# Mutating an antibody Fv against a glutaredoxin domain-containing protein

The target is a glutaredoxin domain-containing protein from Bacillota.

Target sequence: MKKVIIYTQETCPPCHAEKLWFNENGIEYEERDIRKNDQYLQELIELGAAATPATIIQAENSEEVILGFDQAKLAQVLGV

Starting Fv, numbered sequentially along each chain: VH: QVQLVQSGAEVKKPGASVKVSCKASGYNFKKNDIHWVRQAPGQGLEWMGNINNVLGFTNYAEKFKNRVTMTRDTSISTAYMELSRLRSDDTAVYYCARDEVDLGLDYWGQGTLVTVSS VL: DIVMTQSPLSLPVTPGEPASISCRSSQNLLNVDGNTNLEWYLQKPGQSPQLLIYKVSNRFSGVPDRFSGSGSGTDFTLKISRVEAEDVGVYYCFQIHISGLTFGQGTKVEIK

Predicted starting complex, target first:
Amino acid sequence: MKKVIIYTQETCPPCHAEKLWFNENGIEYEERDIRKNDQYLQELIELGAAATPATIIQAENSEEVILGFDQAKLAQVLGV
Amino acid sequence: QVQLVQSGAEVKKPGASVKVSCKASGYNFKKNDIHWVRQAPGQGLEWMGNINNVLGFTNYAEKFKNRVTMTRDTSISTAYMELSRLRSDDTAVYYCARDEVDLGLDYWGQGTLVTVSS
Amino acid sequence: DIVMTQSPLSLPVTPGEPASISCRSSQNLLNVDGNTNLEWYLQKPGQSPQLLIYKVSNRFSGVPDRFSGSGSGTDFTLKISRVEAEDVGVYYCFQIHISGLTFGQGTKVEIK
């Protein structure tokens, strides 16, 4: 079972686009708003991300980090 | 008390660039994003873009994305907006504004008049 | 791009009377998280803009309760229950959505 985490903020149009894409494809996700929790901002920095959105997809034996709303890569990793 | 103090008025010729500064005080500069908004004489407000002060990533309005660069220097709590290849219709007052989480643009700079004339 | 259309563009008012300003978006502003990021700003003569209302209907700190916001989807309204002389200026709606961030064209409120 894959766990999907997205790092976001409200003033981020591509963040809204990615969340819409998740909903349209039936993908459940955990949202981490970097403006509402300093720990989430620290997590984003530790991922080496320079922007939002950033997405972590975790499976039993793998973890993928996808920077930006990369729809092609998200579809590939999530099997959609 | 939160303040955003902008650099002074500028007069530029078409084709030049301008860099406006916005110095923040009275809060933790890294905690809030900075937005840039302009207003041509007698016209309405036009959103140009924003910058995350910690990481430096930006989101630009499509109209400006090929001519605008937003940066910051966290060591002096200052945000910058640079607009290149100026045209006469870039004459405007340029504002910086602080984005407070779950609210909006709660504090604004005093504005910087940029005049572009031949 | 979402177009925000305000009406009226000019609103002469008598002090003590109500005023109402409409803001209509070209697309539904409901975000996937159930929020609508629709804000109202006032720019008084010679001043920088100031925040009045956020997320459709919430008054910013220090904003008098004669100001109220309402609406959903594509149609939003700012009301002033009893206009005072200090309320003159240009009112702007502002939105944050999947298609970007945009201001309405403004509504100038002035005493007639």

All structures and binding outcomes here come from computational prediction, not measurement.

## Heavy-chain L55N + light-chain N37Y

In the starting Fv, the first baseline, heavy-chain L55 rests against target L41 and I45, and light-chain N37 hydrogen-bonds to target E10. Changing them to asparagine and tyrosine is predicted to weaken binding greatly, so the baseline stays. No reliable pose emerges. Lost hydrophobic packing and crowding near E10 are both plausible causes.

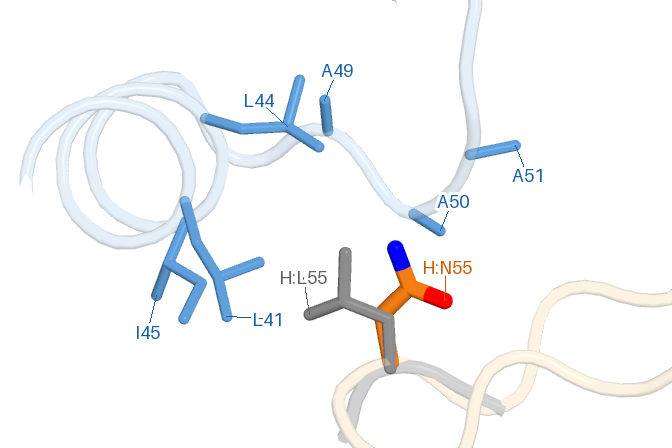
Heavy-chain L55N overlaid on the baseline pose near target L41, L44 and I45, with the old side chain gray, the new one orange and target residues blue. These views use one predicted model apiece and draw its polar contacts as dashes; the text counts only contacts that most of the models share.

## Heavy-chain N59S + light-chain K55R

Serine shortens heavy-chain N59, which grazes target T11 and P13, while arginine replaces light-chain K55, a salt-bridge partner of target E10. The predicted effect is negative, and neither mutation is kept. The complex is too uncertain to show why, especially as arginine preserves the positive charge.

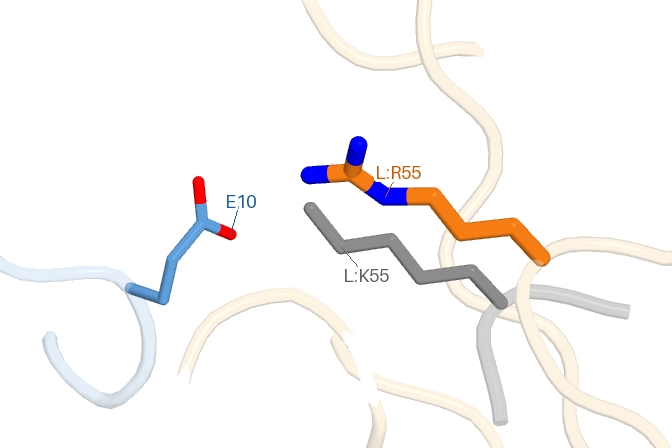
Light-chain K55R beside target E10.

## Heavy-chain L55A + light-chain V32L

This design trims the heavy-chain leucine touching target L41 and I45 and enlarges the light-chain valine touching target K19 and L20. It is a poorer predicted binder and is dropped. Its placement is uncertain, but alanine may leave a gap, or the added leucine may fit badly against the target helix.

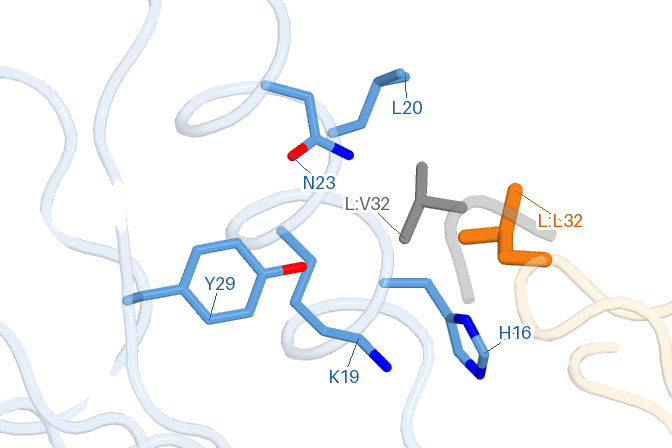
Light-chain V32L near target K19, L20 and N23.

## Heavy-chain L55D + light-chain N37S

Aspartate replaces heavy-chain L55 beside target L41 and I45, and serine replaces light-chain N37, which hydrogen-bonds to target E10. The modelled interaction gets much weaker, and the baseline stands. Without a dependable pose, one can only suggest that a charge suits the hydrophobic patch poorly or that serine falls short of E10. Every replacement of L55 comes with a second mutation, so its own contribution remains unresolved.

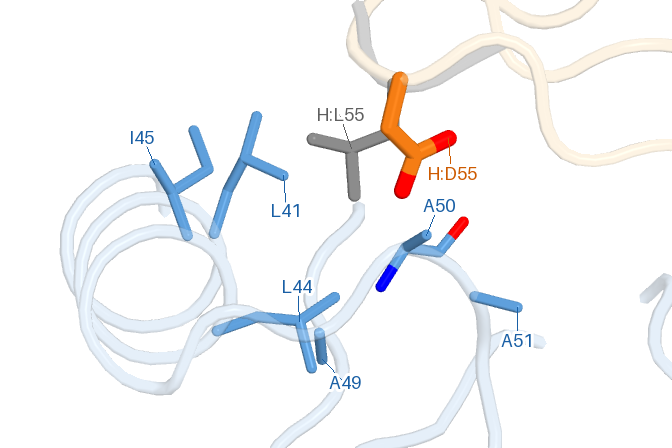
Heavy-chain L55D overlaid on the baseline pose near target L41, L44 and I45.

## Heavy-chain D102W + light-chain V32N

Heavy-chain D102 forms a salt bridge with target K36 but also lies near the like charge of target E10. Light-chain V32 contacts target K19 and L20. Substituting tryptophan and asparagine is expected to reduce affinity sharply, and both are discarded. The new contacts cannot be assigned with confidence. Losing the salt bridge or the valine's nonpolar surface may outweigh any relief from repulsion.

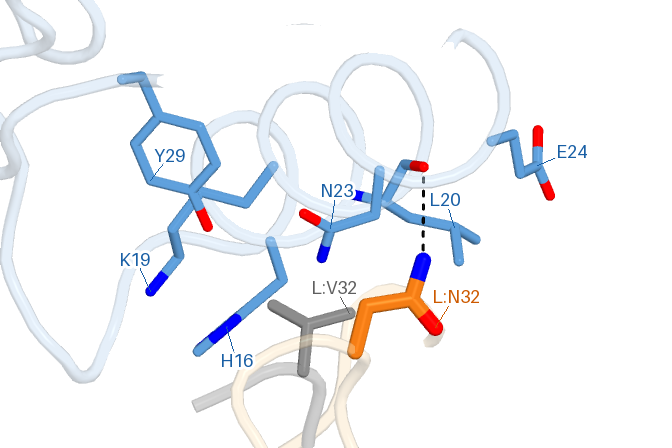
Light-chain V32N near target K19, L20 and N23.

## Light-chain I98A

In CDR-L3, light-chain I98 lies against H16, A17 and L20 of a target helix. Cutting it back to alanine is predicted to strengthen binding greatly, and this design becomes the baseline.

Alanine keeps contact with H16 and A17 but no longer reaches L20. Elsewhere, heavy-chain N50 gains a hydrogen bond to the backbone of target T11, heavy-chain D99 also bonds to T11, and light-chain V32 meets target N23. The smaller side chain probably lets both chains settle more closely onto the target, trading a local contact for a better overall fit.

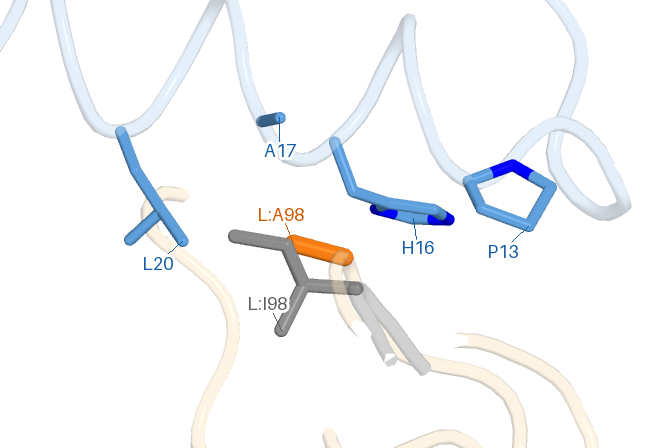
Light-chain I98A facing target P13, H16, A17 and L20.

## Heavy-chain N52F

Heavy-chain N52, in CDR-H2, only brushes target Q9 and I34. Phenylalanine here is expected to enhance affinity and is carried forward. Its ring nestles against target Q9, I34, R35 and L41, while target T11 exchanges a hydrogen bond with heavy-chain D99 for one with heavy-chain D33. The broad nonpolar ring likely fills space that asparagine leaves empty.

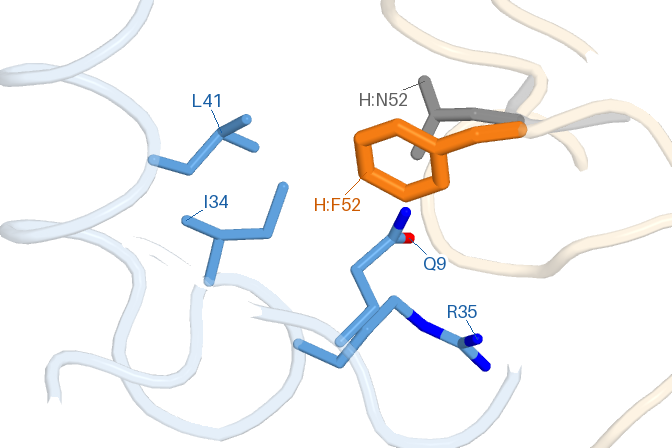
Heavy-chain N52F among target Q9, I34, R35 and L41.

## Light-chain A98Y

Tyrosine now replaces light-chain A98, which touches target H16 and A17. The modelled interaction gets weaker, so alanine stays.

Tyrosine restores contact with target L20, and heavy-chain N59 gains a hydrogen bond to the target T11 backbone. However, heavy-chain F57 loses target T52, and light-chain D33 approaches the like charge of target E31. Isoleucine and tyrosine both reach L20, yet both trail alanine, suggesting that bulk here compromises the fit elsewhere.

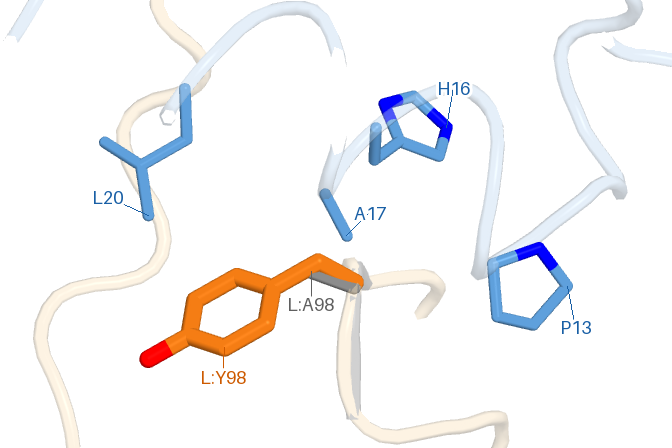
Light-chain A98Y facing target P13, H16, A17 and L20.

## Heavy-chain D33N + light-chain L101M

Heavy-chain D33, in CDR-H1, hydrogen-bonds to target T11 and forms a salt bridge with target R35. Light-chain L101, in CDR-L3, sits against target P13. With asparagine and methionine in their places, the design is a better predicted binder and becomes the baseline.

Asparagine gives up the salt bridge but hydrogen-bonds to target Q9 as well as T11. Methionine touches both T11 and P13, and heavy-chain D99 packs against and bonds to T11. Heavy-chain F52 and N59 lose their packing with Q9 and P13, respectively. A closer fit around T11 may explain the gain, though neither mutation can be credited alone.

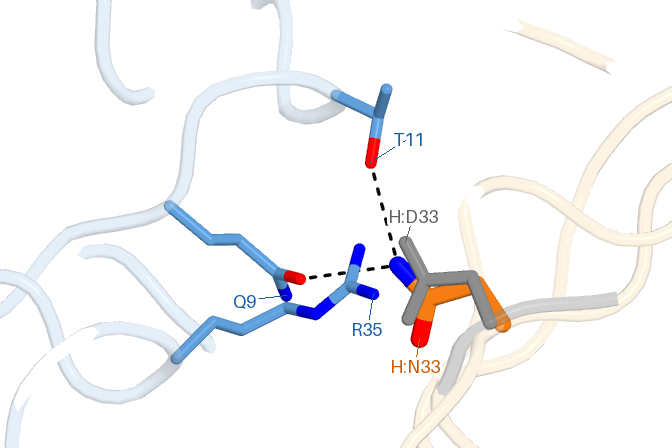
Heavy-chain D33N beside target Q9, T11 and R35.

## Heavy-chain V54L + F57I

Both mutations lie in CDR-H2, where heavy-chain V54 contacts target L41 and heavy-chain F57 covers target A50, A51 and T52. The predicted effect of leucine and isoleucine is positive, and both join the baseline.

Leucine retains L41, while isoleucine keeps A50 and A51 but releases T52. Heavy-chain N32 gains a hydrogen bond to target R35, and heavy-chain F52 regains target Q9. Together, the reshaped hydrophobic side chains may seat the neighbouring residues better.

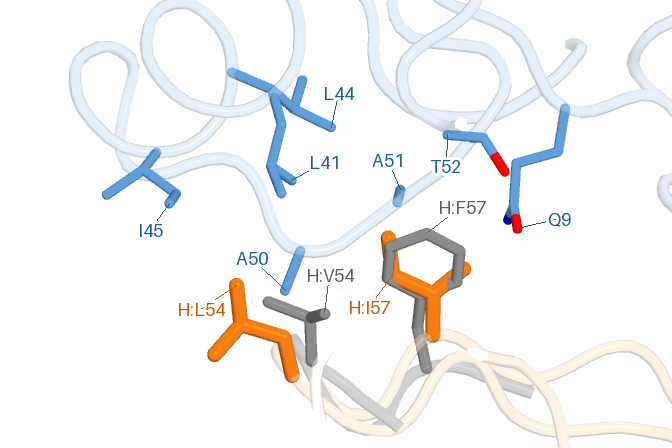
Heavy-chain V54L + F57I near target L41, A50, A51 and T52.

## Heavy-chain D99E

Heavy-chain D99, in CDR-H3, hydrogen-bonds to target T11 and holds target R35 through a salt bridge and a backbone hydrogen bond. Lengthening it to glutamate leaves predicted binding essentially unchanged, and the baseline keeps aspartate. Glutamate preserves these interactions and adds packing against T11, while heavy-chain K31 loses its backbone hydrogen bond with R35. The site appears to accommodate either acid.

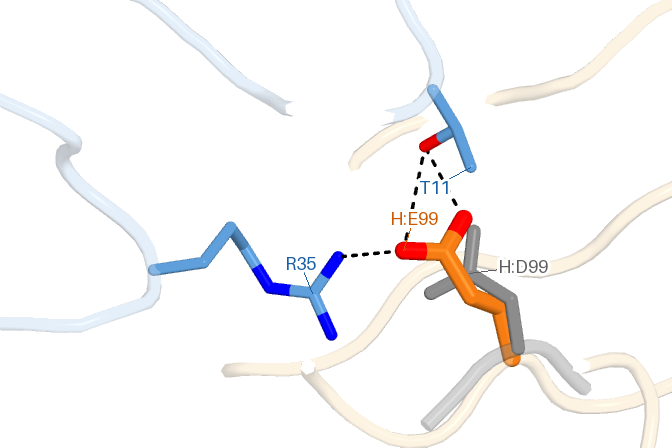
Heavy-chain D99E with target T11 and R35.

## Heavy-chain N33R + H35F

Arginine replaces heavy-chain N33, which hydrogen-bonds to target Q9 and T11, and phenylalanine replaces heavy-chain H35, which also touches T11. The pair is expected to reduce affinity substantially and is not retained. No trustworthy pose results. Arginine could repel target R35, and either larger side chain could crowd T11.

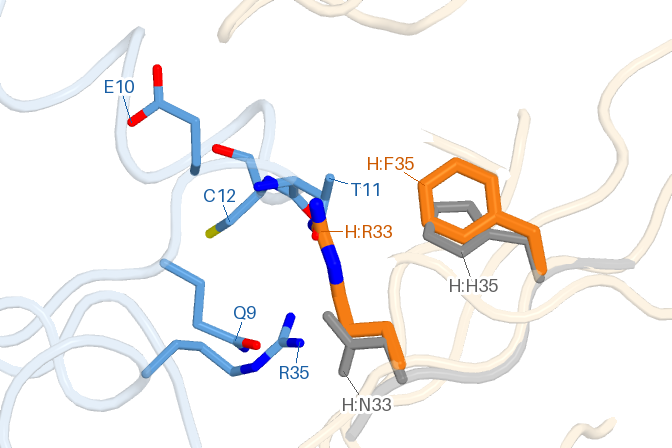
Heavy-chain N33R + H35F overlaid on the baseline pose near target Q9, T11 and R35.

## Heavy-chain L54D + I57P

Heavy-chain L54 leans on target L41, and heavy-chain I57 on target A50 and A51. Aspartate and proline at these positions give a far poorer predicted binder, leaving the baseline in place.

Proline keeps both alanine contacts, but aspartate hardly reaches L41, which heavy-chain L55 now touches. Heavy-chain K31 and N32 lose their hydrogen bonds with target R35, and heavy-chain F52 loses target Q9. A charge beside a hydrophobic residue, proline's constraint on the backbone, or both may unsettle the loop.

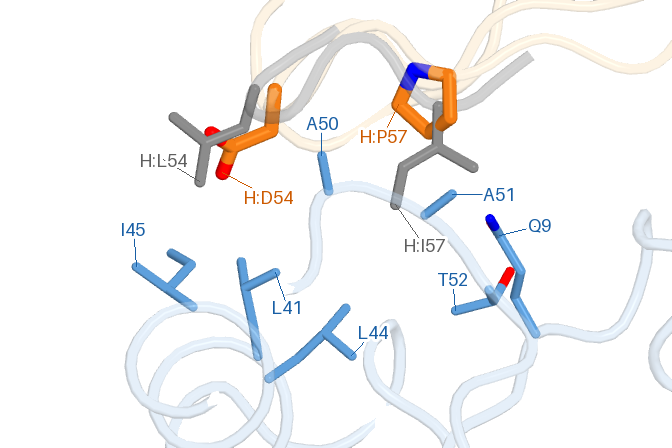
Heavy-chain L54D + I57P near target L41, A50 and A51.

## Heavy-chain H35T + light-chain N31S

Smaller polar residues replace heavy-chain H35, which contacts target T11, and light-chain N31, which contacts target H16. The modelled interaction stays about as strong, and the mutations are not adopted.

Threonine makes no consistent target contact, and serine just skims H16. Target R35 gains packing from heavy-chain N33 but loses its backbone hydrogen bond with heavy-chain K31 and its salt bridge with heavy-chain D99. The contacts do not explain why these losses cost so little.

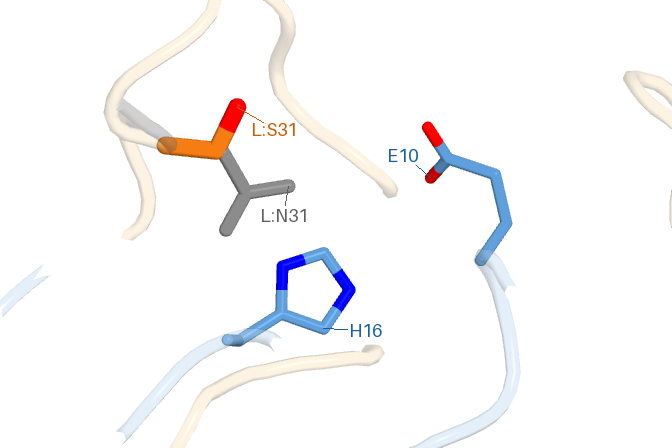
Light-chain N31S near target E10 and H16.

## Heavy-chain F52D

Aspartate replaces heavy-chain F52, whose ring lies against target Q9, I34, R35 and L41. This single mutation is predicted to weaken binding severely, so phenylalanine remains.

Aspartate makes only glancing contact with Q9 and I34. Heavy-chain K31 and N32 lose their hydrogen bonds with R35, heavy-chain L55 shifts from target L44 to L41, and light-chain K55 nears the like charge of target K36. Since asparagine also trails phenylalanine, this site probably needs nonpolar bulk.

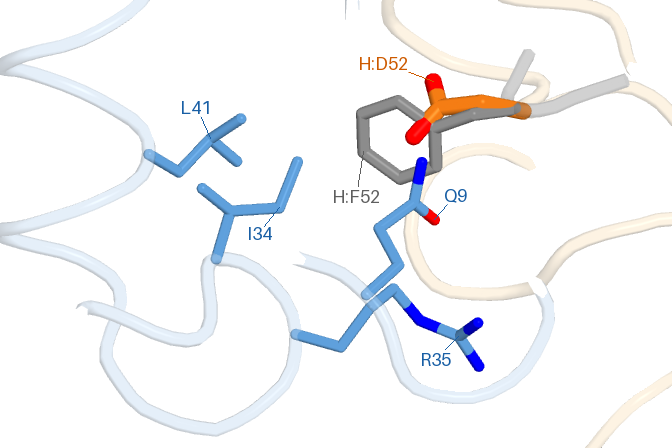
Heavy-chain F52D among target Q9, I34, R35 and L41.

## Heavy-chain D33N + N52F + V54L + F57I with light-chain I98A + L101M

The best design overall carries these six mutations. It is a far better predicted binder than the starting Fv, and its interface is modelled with confidence.

Final sequence: VH: QVQLVQSGAEVKKPGASVKVSCKASGYNFKKNNIHWVRQAPGQGLEWMGNIFNLLGITNYAEKFKNRVTMTRDTSISTAYMELSRLRSDDTAVYYCARDEVDLGLDYWGQGTLVTVSS VL: DIVMTQSPLSLPVTPGEPASISCRSSQNLLNVDGNTNLEWYLQKPGQSPQLLIYKVSNRFSGVPDRFSGSGSGTDFTLKISRVEAEDVGVYYCFQIHASGMTFGQGTKVEIK

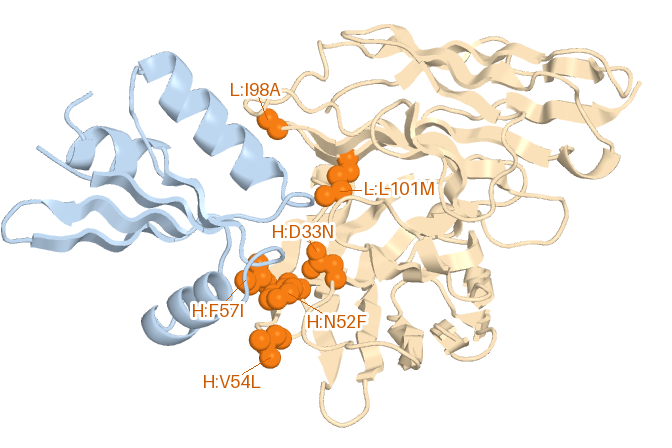
The whole final complex, with the target pale blue, the binder pale orange and side chains that differ from the start as orange spheres.

## What this target wants from a binder

The predictions favor a hydrophobic CDR-H2. Heavy-chain F52 fills the space by target Q9, I34, R35 and L41, while aliphatic side chains at heavy-chain 54, 55 and 57 cover target L41, L44, I45, A50 and A51.

Around target T11 and R35, they favor neutral asparagine at heavy-chain 33 together with methionine at light-chain 101, and accept either acid at heavy-chain 99. Heavy-chain D102 and light-chain N37 supply polar partners for target K36 and E10, although neither is tested alone. Against the target helix bearing H16 and A17, small alanine is preferred at light-chain 98, with light-chain V32 covering target K19, L20 and N23.

The clearest things to avoid, by these predictions, are bulk at light-chain 98 and a small polar or acidic residue at heavy-chain 52. Paired mutations also caution, less directly, against acidic residues at heavy-chain 54 and 55, asparagine or alanine at heavy-chain 55, proline at heavy-chain 57, and larger side chains at heavy-chain 33 and 35.